# Nanobody variants against a Mesorhizobium DUF1292 protein

The target is a DUF1292 domain-containing protein from an unclassified Mesorhizobium. Its site combines strands bearing acidic and hydrophobic side chains with a neighboring helix and loops.

Target sequence: MALEYQTRQFEVMLCSDNEPDSMYLEVTEIVEEKSRIVLEIRYFESDGSITFTAFEKDLPFELIEHFGLSARESLTPVAETVE

Starting nanobody (VHH): EVQLVESGGGLVQPGGSLRLSCAASGFSSRSVQNIHWVRRAPGKGEELVARPKTAGGGTYYADSVKGRFTISADISKNTAYLQMNSLRVEDTAVYYCARKLATLQGGEVTPIFAHWGQGTLVTVSS

In silico complex, binder last:
């Protein structure tokens, strides 16, 4: 029987760090207006490596497909305006 | 409670500049980096003005504003900004900021805009 699928909401943020120099996508899940990090994809500027960190087990694979497939394009070094 | 409050609008002459602010409350300060800017001109629908860089895309500006408008965010002030330079009469509109979320439903991830502010009026006229 096909059941109505529960709606889950997430927010992605592109962030940067300098210890070490890196850029990362941070995905948080929003439940009742509270958010918690569920995964991170990090690009290291020193050698161009990309790592994936899950903060929960059993994450829906669709999240990984969605954010993982585009992560390299989103994380390549570009100038960002931060004030 | 999540709130977005726009400010900084007003009357300016063509060629002038304005900086709009979008003060956020009720969510993570880093989320101000995900604030999008939308405008509604008199008698027209909504136009996406600017989108910050996110997963699956780069920073976007509408063709009509590219090179003149710049978005930014100050995490320490929990505020996003739209810097508008070289303003034209056709930039006259109510400007809104909005938070973009990704929704997973039925095995599909789709974007939505949430938490719209009340808007701030920008009038460009000589």
């Amino acid at each position: 029987m096909a059941l109505e699928y529960q709606t889950r909401q997430f927010e992605v943020m592109l962030c940067s760090d300098n210890e070490p120099d890196s850029m990362y996508l941070e995905v948080t899940e929003i439940v009742e207006e509270k958010s918690r990090i569920v995964l991170e994809i990090r690009y290291f500027e020193s050698d161009g490596s990309i790592t994936f960190t899950a903060f929960e087990k059993d994450l829906p694979f669709e999240l990984i497909e969605h954010f993982g497939l585009s992560a390299r394009e989103s994380l390549t070094p570009v100038a960002e305006t931060v004030e | 409670e999540v709130q977005l409050v726009e400010s900084g609008g007003g009357l300016v002459q063509p060629g002038g500049s304005l900086r709009l602010s979008c003060a956020a409350s009720g969510f993570s300060s880093r989320s101000v980096q995900n604030i999008h800017w939308v405008r509604r001109a008199p008698g027209k629908g909504e136009e996406l003005v600017a989108r910050p860089k996110t997963a699956g895309g780069g920073t976007y500006y509408a063709d009509s504003v590219k090179g003149r408008f710049t978005i930014s965010a100050d995490i320490s002030k929990n505020t996003a900004y739209l810097q508008m330079n070289s303003l034209r009469v056709e930039d006259t509109a109510v400007y809104y900021c909005a938070r973009k979320l990704a929704t997973l439903q039925g095995g599909e991830v789709t974007p939505i805009f949430a938490h719209w502010g009340q808007g701030t009026l920008v009038t460009v006229s000589s």

All structures and effects on binding are a prediction model's estimates, plausible perhaps, but not measured. Numbering is sequential along each chain and follows no antibody scheme.

Initially, binder CDR1 faces target E11 and E26, CDR2 lies against target L25, S70 and S74, and CDR3 pairs with the strand at target R8 and F10 before reaching the helix. Each round applies changes to the reference, the best binder so far, beginning with the starting nanobody.

## Round 1: G26L + Q33R + L101V

G26L + Q33R + L101V is predicted to weaken binding and is not kept. In the reference, binder L101 rests against target E11 and I30, binder Q33 grazes target L14, and binder G26 has no steady partner. Valine may fall short of leucine's contacts, but the variant cannot be placed reliably.

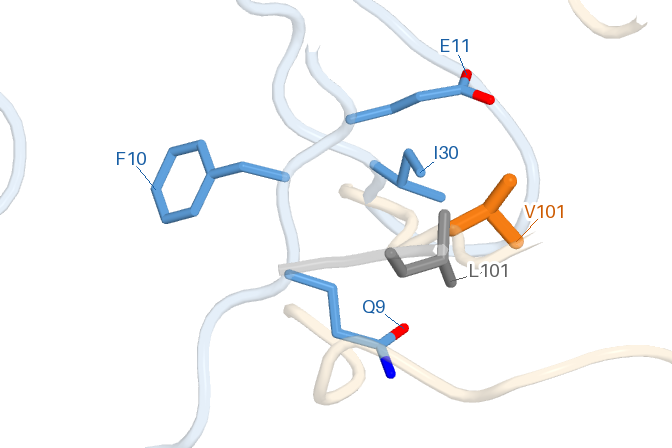
L101V laid onto the reference pose, with the old side chain gray, the new one orange and target Q9, F10, E11 and I30 blue. Here and below, any dashes link polar atoms that lie close in one sampled model; some don't hold up in repeat predictions, and the text doesn't count them.

## Round 2: R30Y + Q33L + V109R

R30Y + Q33L + V109R gives a large predicted loss and is dropped. Binder R30 originally forms a salt bridge with target E26 and a hydrogen bond to target Y24. No dependable arrangement emerges for the variant, though neutral tyrosine could not preserve the charge pair.

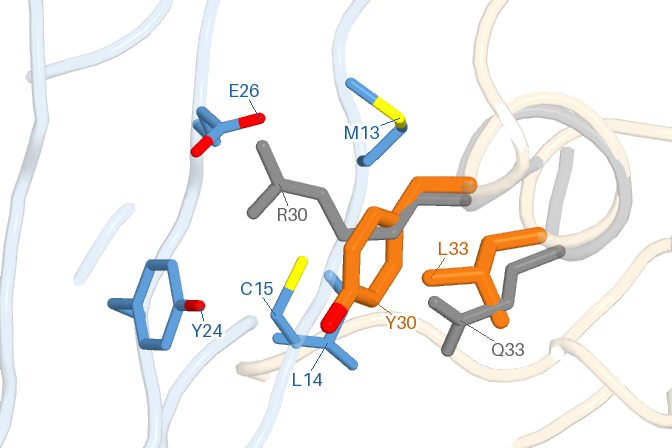
R30Y + Q33L on the reference pose, near target C15, Y24 and E26.

## Round 3: G56V + T103I + Q105S

The calculation strongly disfavors G56V + T103I + Q105S, so the reference stands. There, the backbone of binder G56 hydrogen-bonds to target S70 and S74, and binder Q105 to target T7. The new contacts are uncertain, but branched valine may crowd the close approach that glycine allows.

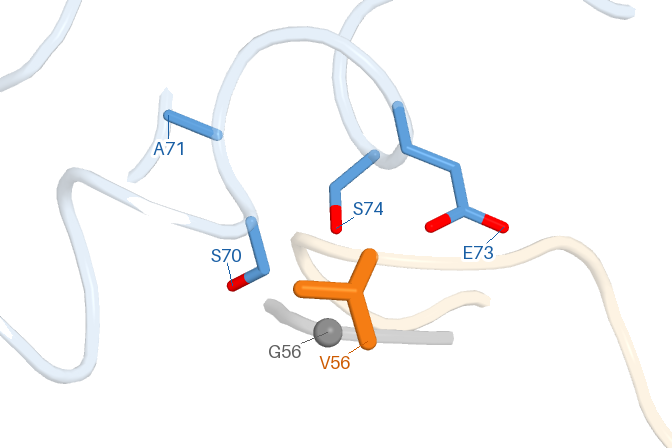
G56V on the reference pose, beside target S70, A71, E73 and S74.

## Round 4: R30H + S31W + Q105V

R30H + S31W + Q105V is predicted to destabilize the complex greatly and is discarded. The original side chains make polar links to target E26, E11 and T7, respectively. The variant's placement is unresolved, but mostly neutral histidine, bulky tryptophan and nonpolar valine probably reproduce those links poorly.

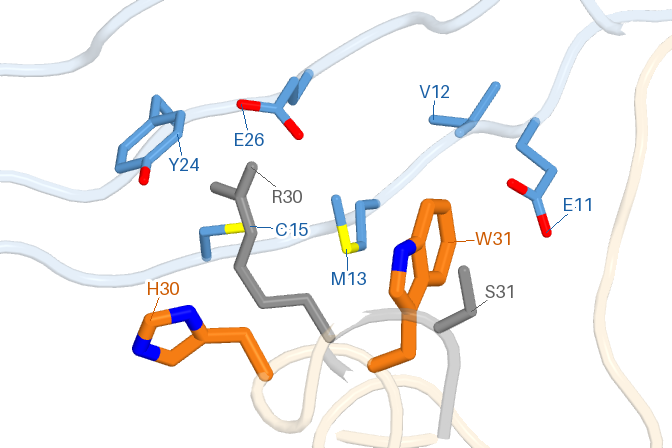
R30H + S31W with target E11, M13, C15, Y24 and E26.

## Round 5: K53M + L104Q

A large predicted loss rules out K53M + L104Q. In the reference, binder K53 leans on target L14, and binder L104 nestles against target F10 and P60. Polar glutamine may suit these nonpolar rings poorly, although no reliable structure shows where it goes.

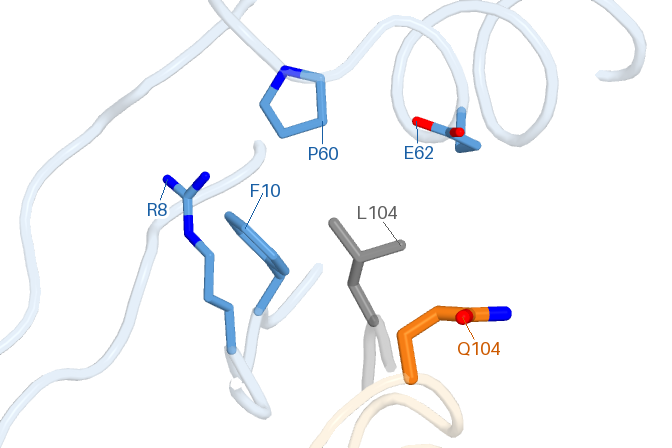
L104Q on the reference pose, among target R8, F10, P60 and E62.

## Round 6: L101I + G107A + I112R

L101I + G107A + I112R is predicted to weaken binding sharply and is set aside. Binder G107 and I112 only brush target E62 and Q9 beforehand, and the variant has no clear placement. The contacts do not explain so large an effect.

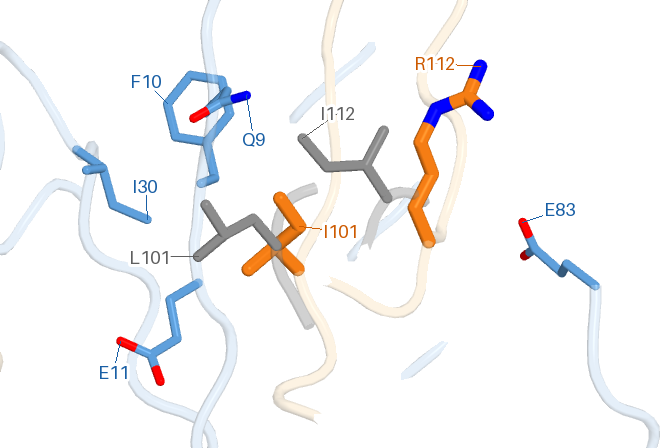
L101I + I112R with target Q9, F10, E11, I30 and E83.

## Round 7: S31T + R99K

S31T + R99K is strongly disfavored by the calculation and is not adopted. Target E11 accepts a hydrogen bond from binder S31 and forms a salt bridge with binder R99. Both changes conserve chemical character, so exact geometry may matter here, though the new geometry is undetermined.

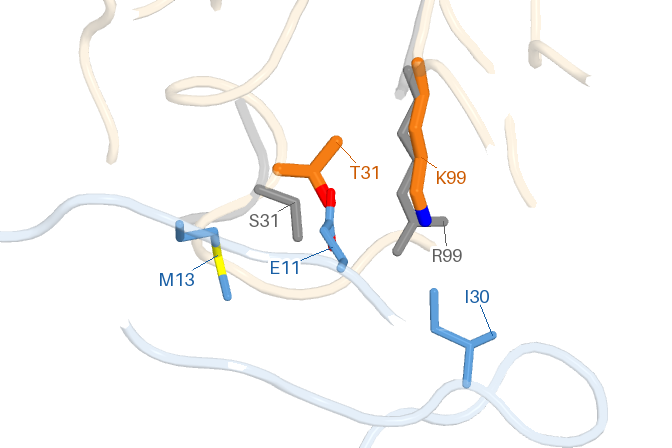
S31T + R99K on the reference pose, near target E11, M13 and I30.

## Round 8: L101G + L104F

L101G + L104F brings a predicted loss, leaving the reference in place. Glycine removes the side chain that meets target E11 and I30, while phenylalanine may fit less well than leucine beside target F10 and P60. The modelled complex is too uncertain to confirm either effect.

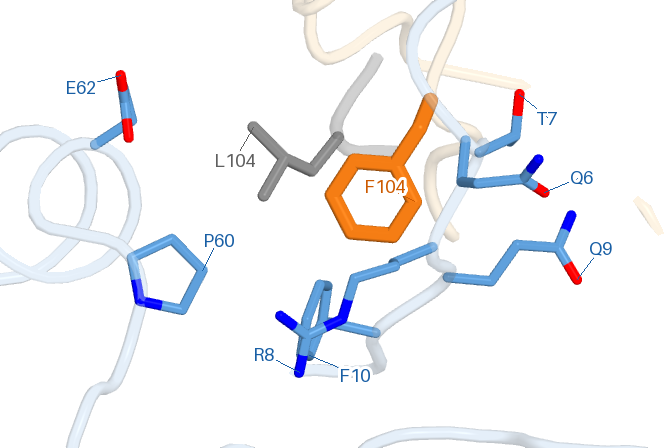
L104F on the reference pose, with target R8, F10, P60 and E62.

## Round 9: T54L + G106S

T54L + G106S is predicted to destabilize the complex severely and is dropped. Binder T54 originally hydrogen-bonds to target S74 through its backbone, and binder G106 skims target Y5. The variant lacks a trustworthy placement, and these contacts offer no clear explanation.

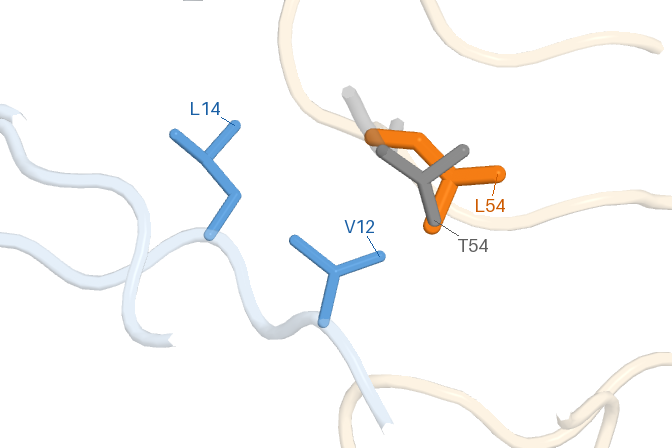
T54L on the reference pose, beside target V12 and L14.

## Round 10: S31Y + R99Y + V109T

S31Y + R99Y + V109T produces a large predicted loss and is not retained. Bulky, neutral rings replace binder side chains that engage target E11, and threonine adds polarity where binder V109 meets target E62 and H66. The new contacts are unknown, but losing the salt bridge plausibly contributes.

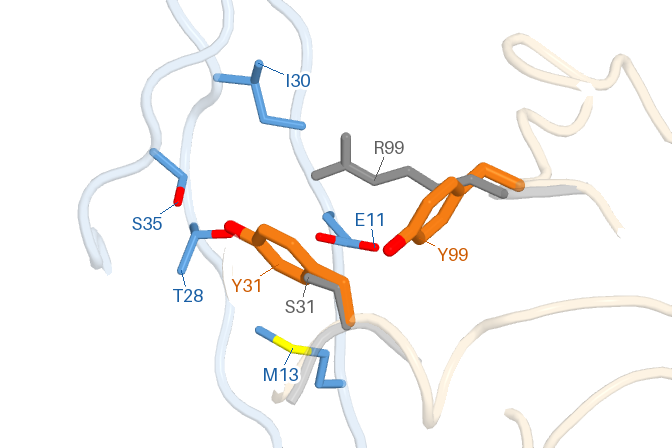
S31Y + R99Y on the reference pose, near target E11, M13, T28 and I30.

## Round 11: L104E + G106L

The calculation heavily disfavors L104E + G106L, and the reference is unchanged. Glutamate would bring a negative charge to leucine's nonpolar site at target F10 and P60, close to acidic target E62. That mismatch is a possible cause, although the variant's position is unsettled.

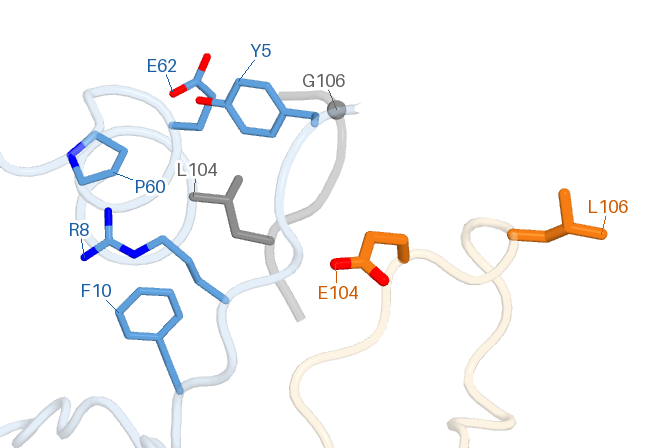
L104E + G106L on the reference pose, with target Y5, F10, P60 and E62.

## Round 12: R30I + N34K + A55F

R30I + N34K + A55F is predicted to weaken binding greatly and is discarded. The original residues pair with target E26, hydrogen-bond to target E11 and sit against target L25, respectively. Isoleucine cannot form a salt bridge and phenylalanine may be too large, but no dependable model separates these effects.

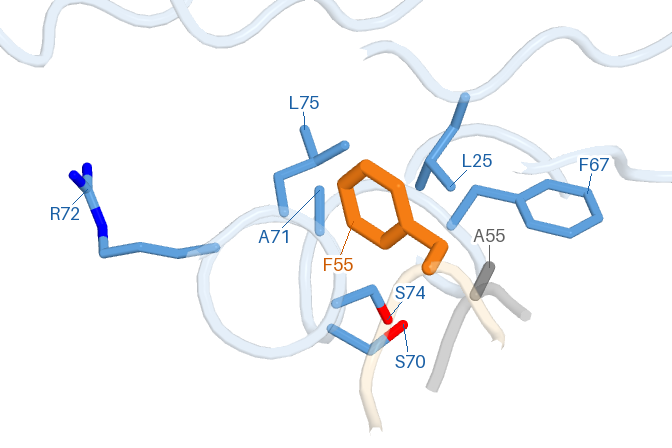
A55F on the reference pose, among target L25, F67, S70 and S74.

## Round 13: A102F + Q105S

A102F + Q105S gives a large predicted gain and becomes the reference. Binder F102 keeps alanine's backbone hydrogen bond with target F10 and adds packing against target V12, H66 and F67. Binder S105 gives up glutamine's hydrogen bond to target T7 and only grazes that loop. Elsewhere, binder R30 loses its bond to target Y24, and binder L101 its contact with target I30.

The ring probably outweighs these losses by covering a largely hydrophobic surface between strand and helix, although neither change is tested alone.

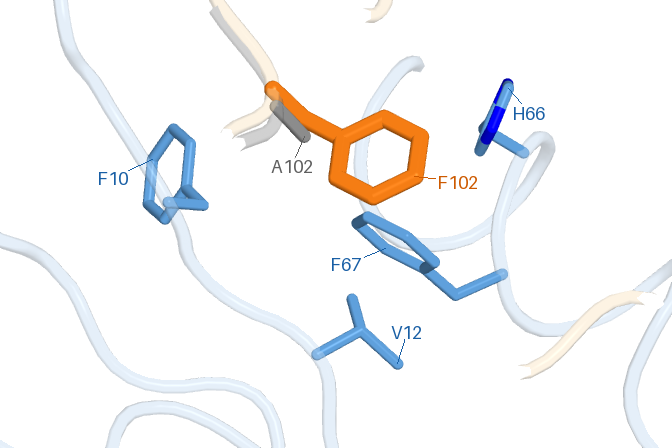
A102F with target F10, V12, H66 and F67.

## Round 14: G56A + V109I + A114Q

G56A + V109I + A114Q is predicted to stabilize the complex and is carried forward as the reference. Binder G56 by now only brushes target S74, whereas binder A56 lies against target V12 and shares a backbone hydrogen bond with it. Binder I109 retains valine's contacts with target E62 and H66, and its extra carbon plausibly explains new ones with hydrophobic L63 and F67 on the same helix. Binder Q114 hydrogen-bonds to target Q9, where alanine had no steady partner.

Binder K53 and F102 lose contact with target L14 and H66, respectively. Any of the three changes could contribute to the predicted gain.

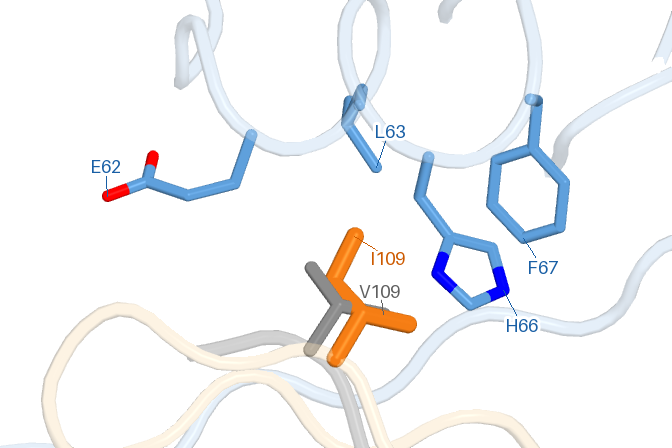
V109I with target E62, L63, H66 and F67.

## Round 15: L104T + Q114I

L104T + Q114I is strongly disfavored by the calculation and is not kept. Threonine offers less nonpolar surface than leucine to target F10, P60 and E62, and isoleucine's side chain cannot hydrogen-bond to target Q9. Either could matter, though the variant cannot be located reliably.

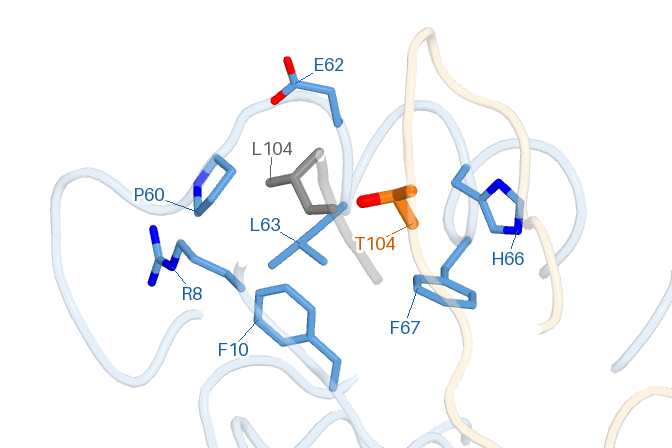
L104T on the reference pose, near target R8, F10, P60 and E62.

## Round 16: L101Y + G107E

With L101Y + G107E, the predicted loss is large and the reference stands. There, binder L101 fits against target Q9, F10, E11 and I30, while binder G107 skims target E62. The new arrangement is unclear, but tyrosine may crowd the strand and the two glutamates may repel each other.

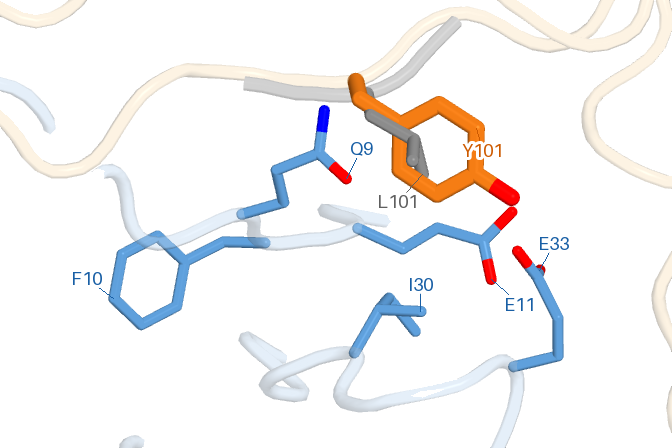
L101Y on the reference pose, with target Q9, F10, E11, I30 and E33.

## Round 17: T54I + L101K

T54I + L101K is predicted to destabilize the complex greatly and is dropped. In the current reference, binder T54 shares a backbone hydrogen bond with target L14. The variant's contacts are unresolved, but lysine may replace leucine's packing poorly despite the opposite charge of nearby target E11.

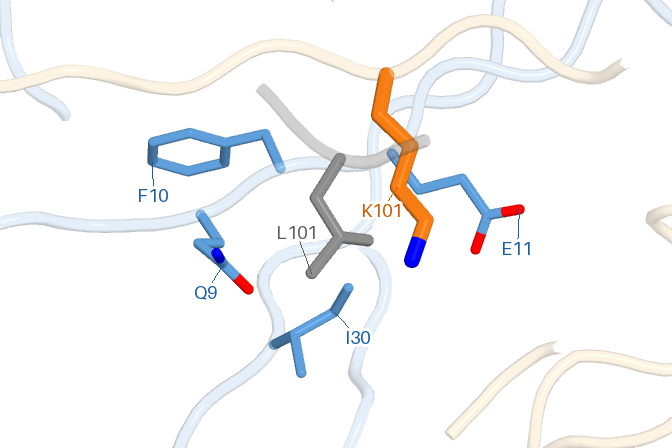
L101K with target Q9, F10, E11 and I30.

## Round 18: F102M + I109M

F102M + I109M is predicted to weaken binding and is not adopted. Binder M102 keeps the backbone bond to target F10 and contact with target F67, but trades packing against target V12 for F10 and H66. Binder M109 meets the same helix residues as isoleucine. Target T7 gains a hydrogen bond from binder S105 and loses contact with binder T103.

With such similar contacts, the cost may lie in methionine's flexibility, since a mobile side chain gives up more freedom when buried.

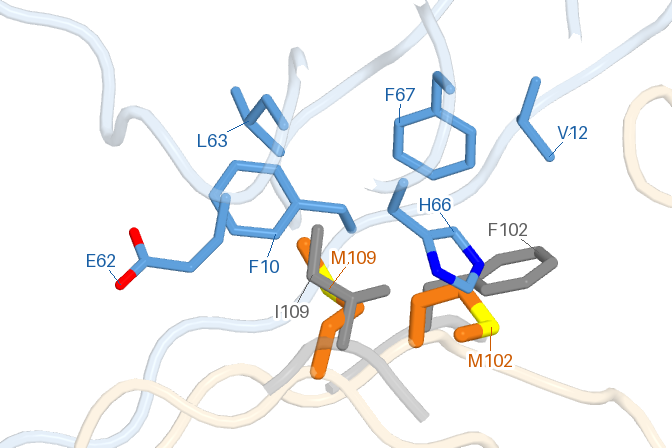
F102M + I109M with target F10, V12, E62, L63, H66 and F67.

## Round 19: A56L + K100G

A56L + K100G gives a large predicted loss and is set aside. In the reference, binder A56 sits against target V12, and binder K100 hardly reaches target E11. Leucine may obstruct backbone pairing and glycine may loosen CDR3, but no reliable structure supports either reading.

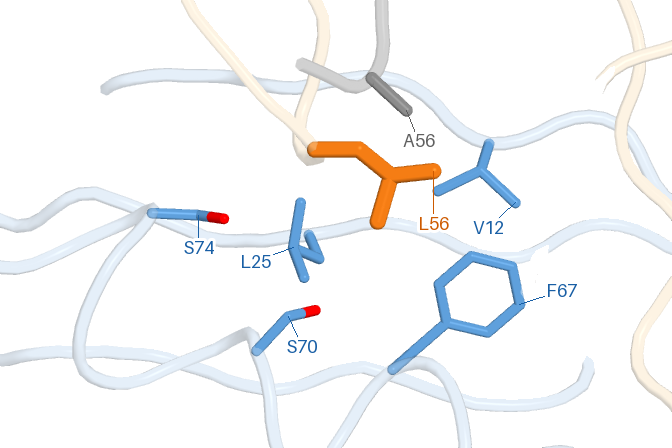
A56L on the reference pose, among target V12, L25, F67, S70 and S74.

## Final design: G56A + A102F + Q105S + V109I + A114Q

The best design overall is the round 14 variant, which includes the round 13 changes. The calculation favors it over the start by a wide margin, with moderate confidence in its interface.

Final sequence: EVQLVESGGGLVQPGGSLRLSCAASGFSSRSVQNIHWVRRAPGKGEELVARPKTAAGGTYYADSVKGRFTISADISKNTAYLQMNSLRVEDTAVYYCARKLFTLSGGEITPIFQHWGQGTLVTVSS

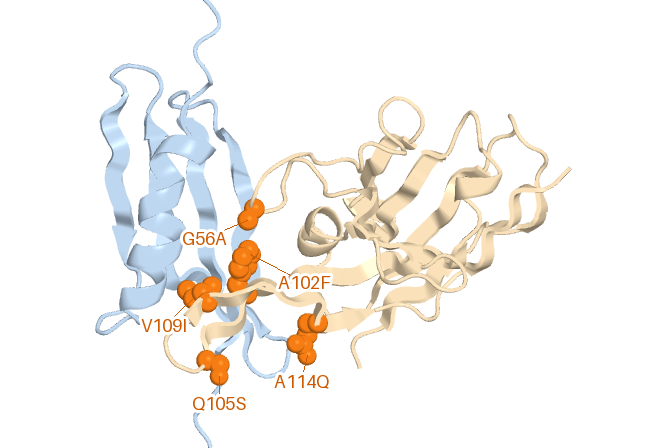
The whole final complex, with the target pale blue, the binder pale orange and side chains that differ from the start as orange spheres.

## What the predictions favor

The predictions favor a binder that pairs its backbone with the target strand: binder positions 104, 102, 56 and 54 bond to target R8, F10, V12 and L14, respectively. Hydrophobic CDR3 side chains build on this pairing. The preferred set is phenylalanine at 102 against target V12 and F67, isoleucine at 109 along the helix, and leucines at 101 and 104.

The favored polar contacts are binder S31, N34 and R99 around target E11, binder R30 opposite target E26, and binder Q114 at target Q9. The hydrogen bond from binder position 105 appears dispensable alongside F102.

The predictions disfavor variants that replace either leucine, disturb the partners of target E11 or E26, put valine or leucine in place of a small residue at binder position 56, or use methionine at both 102 and 109. Because every round combines changes, these preferences for individual positions remain inferences.